# Mutating a nanobody against a Meiothermus RelE/ParE family toxin

Target, a type II toxin-antitoxin system toxin: MRIRIPPGVRQQIESAILSQPSADASHRLRRLLNRTFREIELFPESGRKHNRHREDMRVVLVGNYRLLYLVDVEADEVILVSFVFAGLPGDALD

Starting nanobody, numbered sequentially: DVQLQASGGGSVQAGGSLRLSCVASQNDLFKFAAGWYRQVPGSQRERVALIVGGNIIYAGSVEGRFTISRDNAKNSIYLQMNNLKPEDSAVYYCRAMRSGTYWGQGTQVTVSS

Predicted starting complex, target first:
Amino acid sequence: MRIRIPPGVRQQIESAILSQPSADASHRLRRLLNRTFREIELFPESGRKHNRHREDMRVVLVGNYRLLYLVDVEADEVILVSFVFAGLPGDALD
Amino acid sequence: DVQLQASGGGSVQAGGSLRLSCVASQNDLFKFAAGWYRQVPGSQRERVALIVGGNIIYAGSVEGRFTISRDNAKNSIYLQMNNLKPEDSAVYYCRAMRSGTYWGQGTQVTVSS
Repeated sequence: MRIRIPPGVRQQIESAILSQPSADASHRLRRLLNRTFREIELFPESGRKHNRHREDMRVVLVGNYRLLYLVDVEADEVILVSFVFAGLPGDALD
Repeated sequence: DVQLQASGGGSVQAGGSLRLSCVASQNDLFKFAAGWYRQVPGSQRERVALIVGGNIIYAGSVEGRFTISRDNAKNSIYLQMNNLKPEDSAVYYCRAMRSGTYWGQGTQVTVSS
């Protein structure tokens, strides 16, 4: 299933990478993201449900960040929704 | 029970405009994920526009011409369609994704050359 990254989420990802304390940490986060994207493309429903009442929203941890995504079966696409530090409350999507 | 009522379709000449509306029977139904899809008989349904988590996604074929919007006070979403082309002719369905997925009944858009 193809991944769509909206511009706002692309900015969140790039900001997270740039905010890492070292180049090594930036490379590690990018590698984790790439691995996570491959897993989502192959197994889009493997992420934890964000809300038990919404079957199409998933969350997965990528290092210290939460990646929230929507599985749109009708369009055969995964859409990234947010990429935020995991110490914050999740988006209010319930 | 949840109901979505789509309206605003019709016939228009190429280059014209239409505005679709979709009204939800319950508050907050469009709060996080809502969109417009279209289908031509014999083809699979196509996502035209989607609002999700503060982001808006358009099909490449409509970007720059169509605008999705939401009015929470009216429990409604809209699709402003400008510079319409014959290939935009389809039945347009609104969709809400909250505690499940819900579809409107569809509204026909016909664009003639």

All structures and binding effects described here are computed, not measured.

## Design 1: V52M, R95D

Q: In the starting nanobody, our first template, V52 in CDR2 rests against target L70 and V81, while R95 in CDR3 forms a salt bridge with target D72. What do V52M and R95D do?

A: Computed binding drops sharply, leaving no reliable pose. Aspartate facing target D72 probably turns attraction into repulsion, though V52M may contribute.

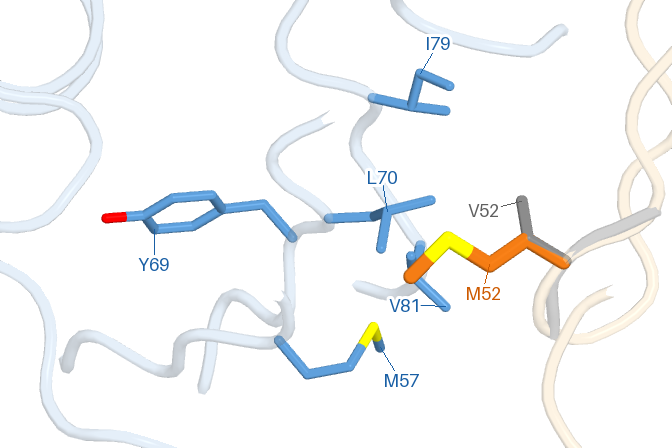
V52M laid onto the template's pose near target L70 and V81, with the old side chain gray, the new one orange and target residues blue. Dashes in these pictures mark polar contacts in a single prediction; the description keeps to bonds found in a majority of the models.

## Design 2: V52A, I57L, R95E

Q: CDR2's I57 lies against target R4, P6 and I79. What happens when I57L accompanies V52A and R95E?

A: The predicted effect is strongly negative, and the pose is uncertain. Another acid at 95 is a likely cause, and alanine may also cover target L70 and V81 poorly.

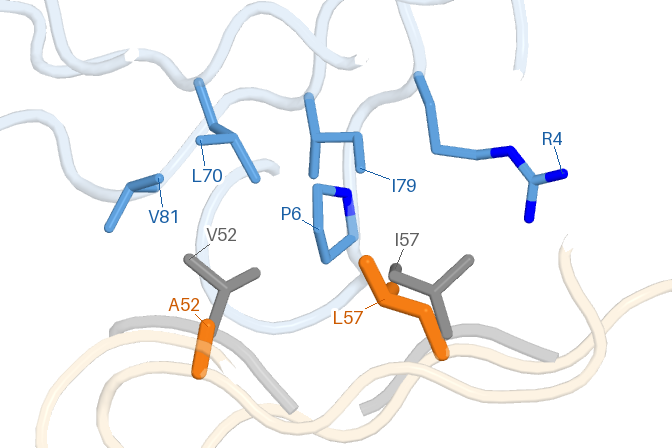
I57L and V52A overlaid on the template's pose, near target R4, P6, L70, I79 and V81.

## Design 3: V52I, Y58L, S99E

Q: Y58 in CDR2 grazes target R4, and S99 in CDR3 grazes target H53 and R54. How do Y58L and S99E fare with V52I?

A: Predicted binding is about the same, so the template stays. Isoleucine, branched and nonpolar like valine, keeps the contacts with target L70 and V81. The other two positions remain peripheral.

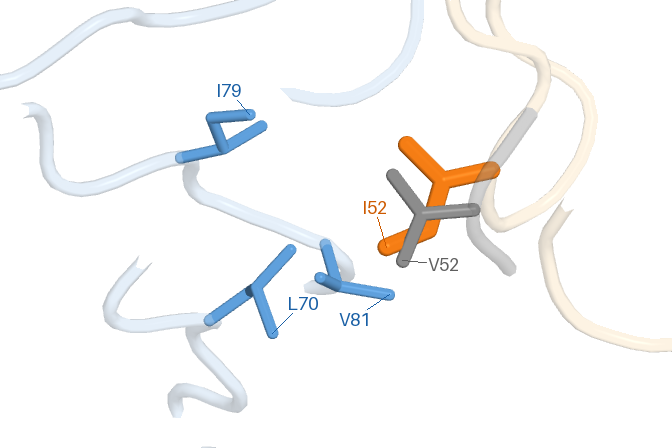
V52I with target L70, I79 and V81.

## Design 4: R98A

Q: R98 in CDR3 sits close to target R54, another positive charge. What does R98A do?

A: Predicted affinity increases, and this becomes the template. A98 only brushes target H53 and R54, so the gain probably comes from relieving repulsion.

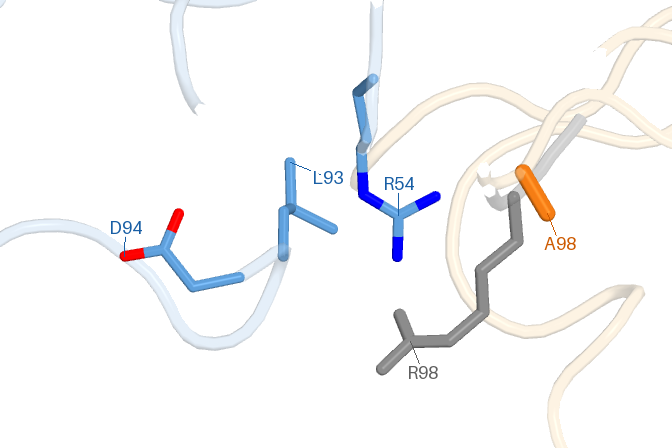
R98A with target R54, L93 and D94.

## Design 5: R95W

Q: R95 still pairs with target D72. How does R95W alone affect binding?

A: Predicted binding is much weaker, with no trustworthy pose. Tryptophan is bulky and uncharged, suggesting that size cannot replace the salt bridge.

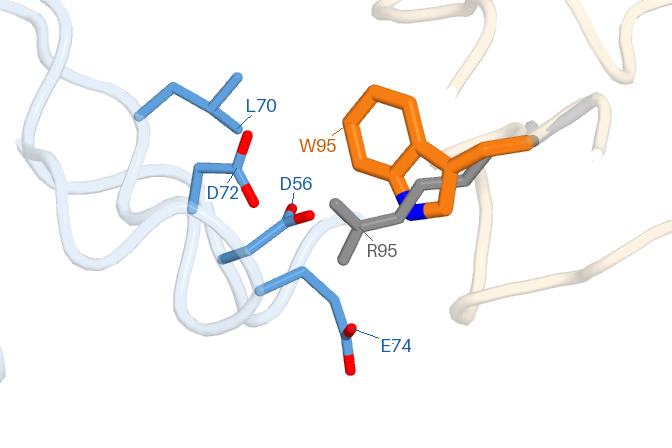
R95W laid onto the template's pose, near target D56, L70, D72 and E74.

## Design 6: S99T, T101S

Q: In CDR3, S99 skims target H53 and T101 has no steady partner. What follows from S99T and T101S?

A: Computed binding goes up, and both mutations enter the template. T99 now packs against target H53, plausibly through its extra methyl group. S101 still lacks a partner, but neither mutation is tested alone.

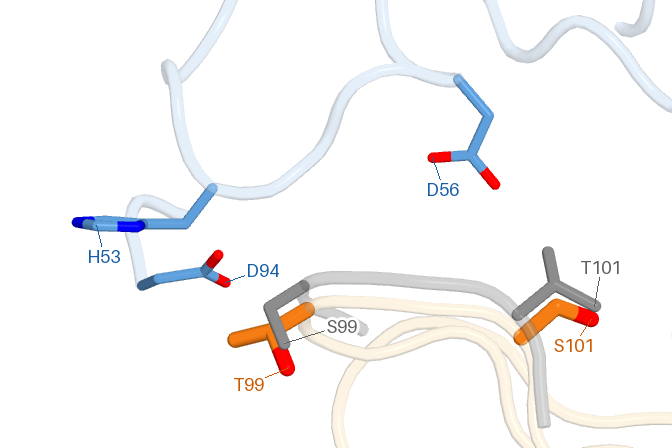
S99T and T101S with target H53, D56 and D94.

## Design 7: F32L, Y58M, R95G

Q: F32 in CDR1 contacts target M57 and V81, Y58 grazes target R4, and R95 holds target D72. What do F32L, Y58M and R95G do?

A: Predicted affinity decreases greatly. The pose shifts, L32 keeps target M57 but loses V81, and neither M58 nor G95 holds a contact. The missing salt bridge probably outweighs a new backbone hydrogen bond from binder L29 to target R54.

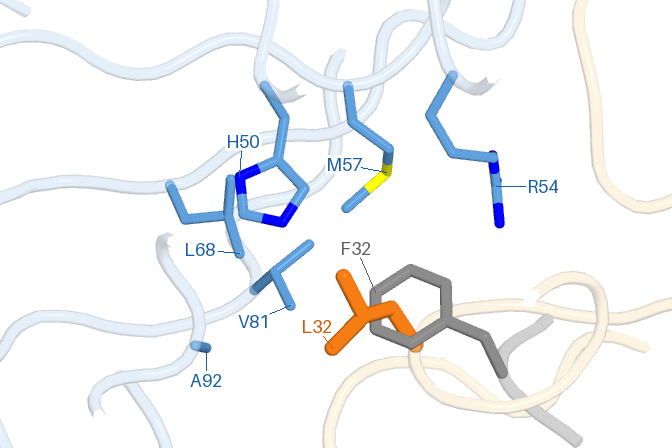
F32L with target M57, L68 and V81.

## Design 8: N55F, M97F, T99D

Q: N55 in CDR2 touches target P6 and hydrogen-bonds to the backbone of target V81. In CDR3, M97 meets target L70 and T99 meets target H53. How do N55F, M97F and T99D fare?

A: The predicted effect is negative. F97 adds target D56, and D99 makes a backbone hydrogen bond with target H53. F55 reaches target I79 but cannot keep asparagine's hydrogen bond, while binder F32 loses target M57 and V81. These losses may outweigh the gains.

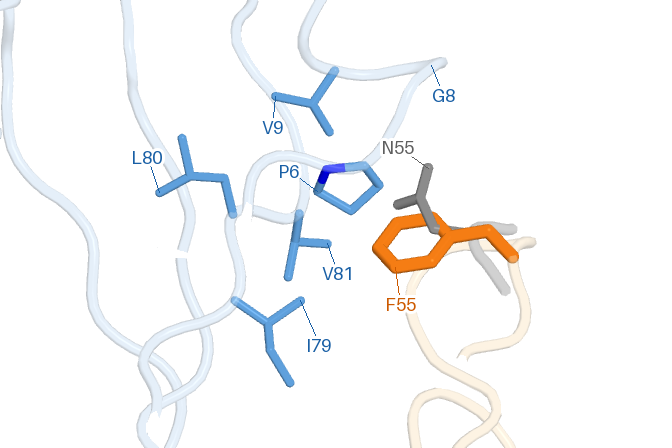
N55F with target P6, I79 and V81.

## Design 9: R95Y

Q: What happens when R95Y puts a ring and a hydroxyl in place of target D72's salt-bridge partner?

A: Computed binding goes far down, and no dependable pose emerges. Tyrosine can donate a hydrogen bond, but that apparently cannot substitute for arginine's charge and reach.

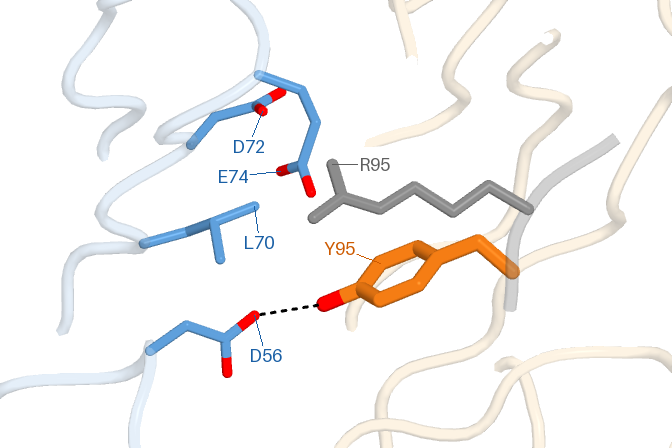
R95Y with target D56, L70, D72 and E74.

## Design 10: N55S, Y58W, A98M

Q: N55 bonds to the backbone of target V81, Y58 brushes target R4, and A98 brushes target H53 and R54. What do N55S, Y58W and A98M do?

A: Predicted binding is weaker. S55 keeps target P6 but loses the hydrogen bond, perhaps because serine is too short. The larger W58 and M98 gain no firm contacts, and binder F32 loses target V81.

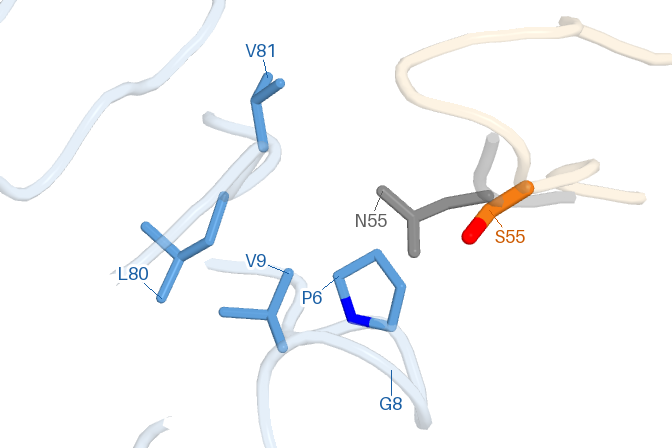
N55S with target P6 and V81.

## Design 11: L50M, I57Q, M97L

Q: L50 in CDR2 lightly touches target L70 and I79, I57 covers target R4, P6 and I79, and M97 meets target L70. How do L50M, I57Q and M97L fare?

A: Predicted affinity falls steeply, and the pose is unresolved. Polar glutamine may suit the greasy surface of target I79 poorly, though all three mutations could contribute.

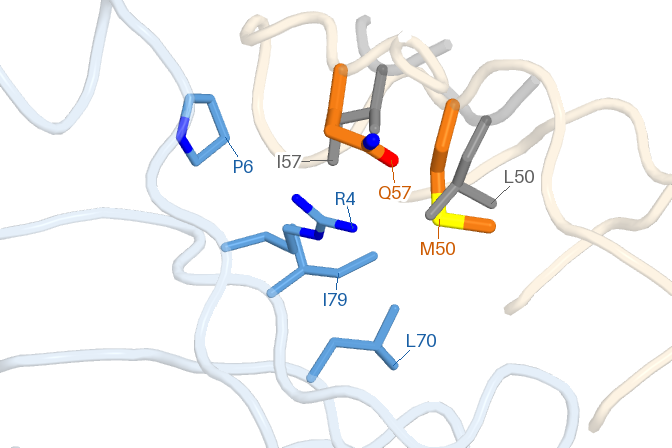
I57Q and L50M with target R4, P6, L70 and I79.

## Design 12: M97F, T99D, G100R

Q: Within CDR3, M97 contacts target L70, T99 contacts target H53, and G100 has no steady partner. What do M97F, T99D and G100R do?

A: Predicted binding is stronger, making this the template. F97 spans target D56 and L70, R100 lies against target E55, and D99 skims the target's 52–55 loop. Target H53 gains packing from binder F32 and a hydrogen bond from A98's backbone. Design 8 shares M97F and T99D, so keeping N55, adding R100, or both probably explains the difference.

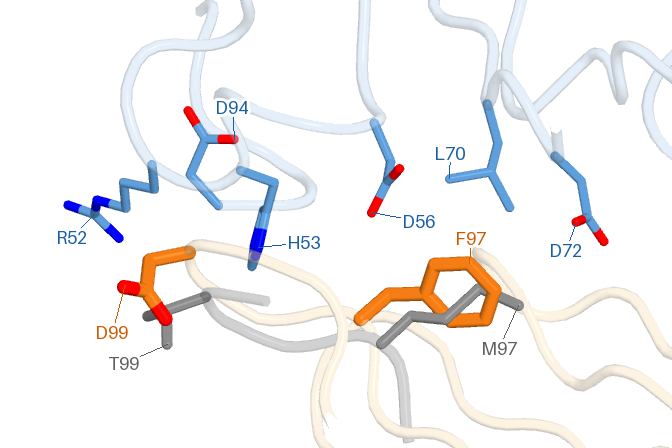
M97F and T99D with target R52, H53, D56 and L70.

## Design 13: I57D, R95Y, R100Y

Q: I57 now rests on target R4 and I79, R95 pairs with target D72, and R100 touches target E55. What follows from I57D, R95Y and R100Y?

A: The predicted effect is heavily negative, without a credible pose. R95Y alone does comparable damage in design 9, so little can be inferred about the other mutations.

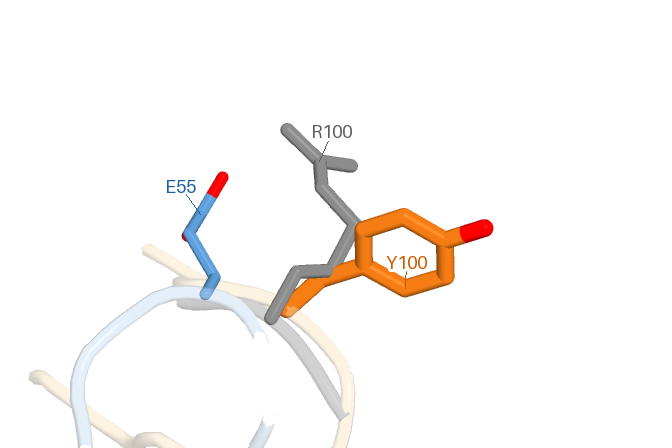
R100Y overlaid on the template's pose, beside target E55.

## Design 14: A98D, S101R

Q: A98's backbone bonds to target H53, and S101 now hydrogen-bonds to target E55 and D56. How do A98D and S101R fare?

A: Computed binding goes down. D98 only grazes the loop, R101 finds no steady partner, and binder F32 trades target H53, M57 and V81 for R54. The charges look complementary, but the smaller residues probably seat CDR3 better.

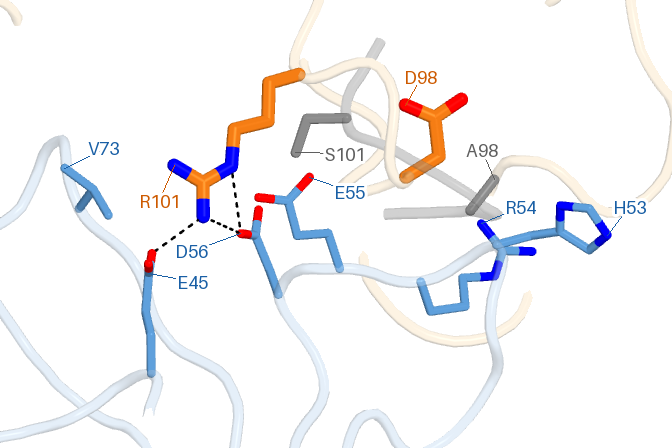
A98D and S101R with target H53, R54, E55 and D56.

## Design 15: Y58F, F97L

Q: Y58 now has no steady contact, while F97 covers target D56 and L70. What do Y58F and F97L do?

A: Predicted affinity decreases. F58 brushes target R4, and L97 keeps target L70 but loses D56. Binder N55 regains its bond to target V81, yet F32 and A98 lose their hold on target H53. The ring at 97 may help position the loop.

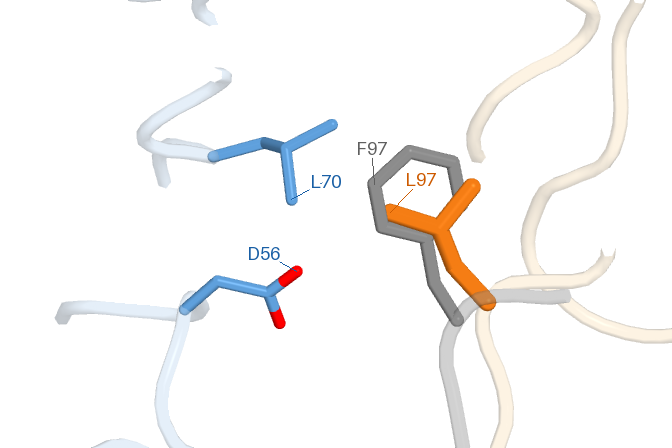
F97L with target D56 and L70.

## Design 16: G53P, I57Q, F97K

Q: G53 in CDR2 skims target V81 and L93, I57 contacts target R4 and I79, and F97 contacts target D56 and L70. How do G53P, I57Q and F97K fare?

A: Predicted binding is far weaker, with no settled pose. Proline may distort CDR2, while glutamine and lysine bring polar groups to nonpolar contacts. Their effects cannot be separated.

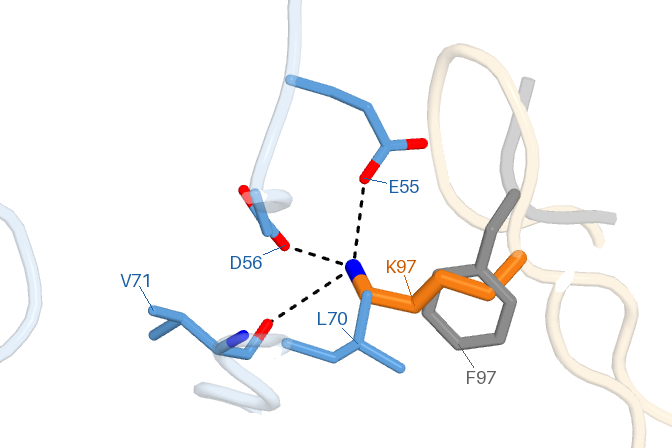
F97K with target E55, D56 and L70.

## Design 17: L50E, A98M, S101D

Q: L50 rests on target I79, A98 bonds to target H53, and S101 bonds to target E55 and D56. What do L50E, A98M and S101D do?

A: Computed binding plunges, and no pose is convincing. Plausibly, E50 buries a charge against target I79 and D101 repels the target's acidic loop residues.

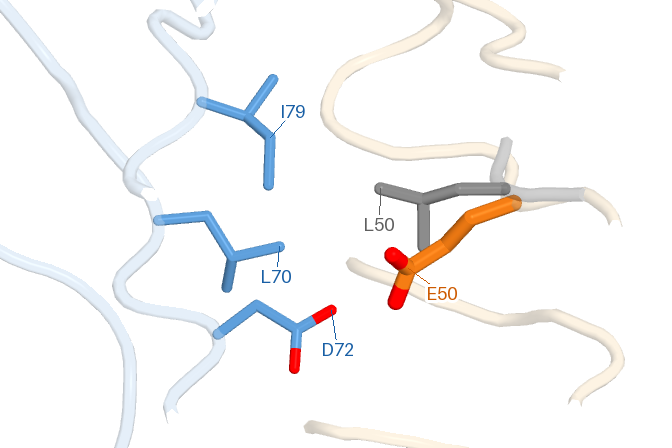
L50E laid onto the template's pose, near target L70, D72 and I79.

## Design 18: G53R, R100K

Q: G53 lies lightly against target V81 and L93, and R100 contacts target E55. What follows from G53R and R100K?

A: The predicted effect is roughly neutral, so neither mutation is kept. R53 packs against target V81 without evident benefit, and K100 preserves the positive charge beside target E55.

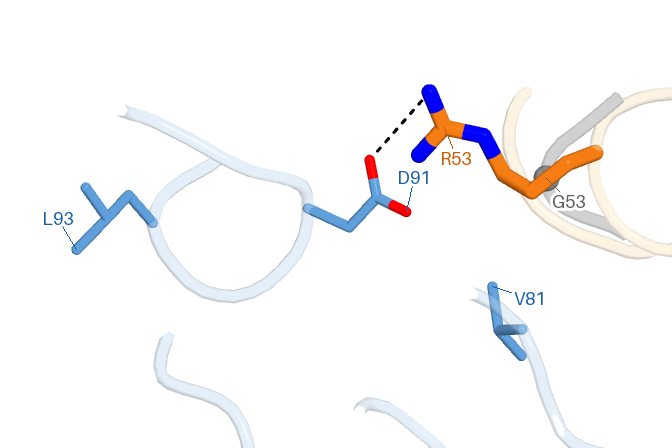
G53R with target V81, D91 and L93.

## What the target wants from a binder

Design 12 is the best overall, with much stronger predicted binding than the start and a confidently modelled interface. It carries M97F, R98A, S99D, G100R and T101S: DVQLQASGGGSVQAGGSLRLSCVASQNDLFKFAAGWYRQVPGSQRERVALIVGGNIIYAGSVEGRFTISRDNAKNSIYLQMNNLKPEDSAVYYCRAFADRSYWGQGTQVTVSS

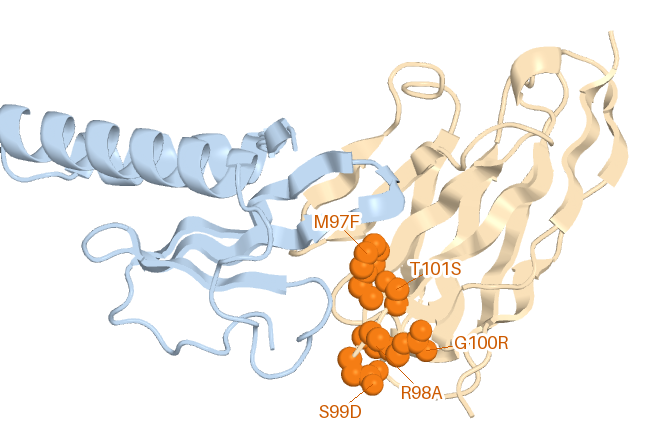
The final complex, with the target pale blue, the binder pale orange and mutated side chains as orange spheres.

Above all, the predictions favor binder R95 opposite target D72, since every design replacing it has much weaker computed binding. Framework R45 and R47, never mutated, add salt bridges to target E74 and to target D72 and E77, respectively.

Against the target's strands, the predictions favor nonpolar side chains: F32 on target M57, L68 and V81, F97 on target L70, valine or isoleucine at 52 on target V81, and L50 and I57 on target I79. Asparagine appears preferable at 55, beside target P6.

Along the target's 53–56 loop, they favor small residues at binder 98 and 101, with arginine or lysine at 100 beside target E55. They argue against arginine at 98 near target R54 and, less certainly because those mutations come in combinations, against polar residues at 50 or 57 and charges at 101.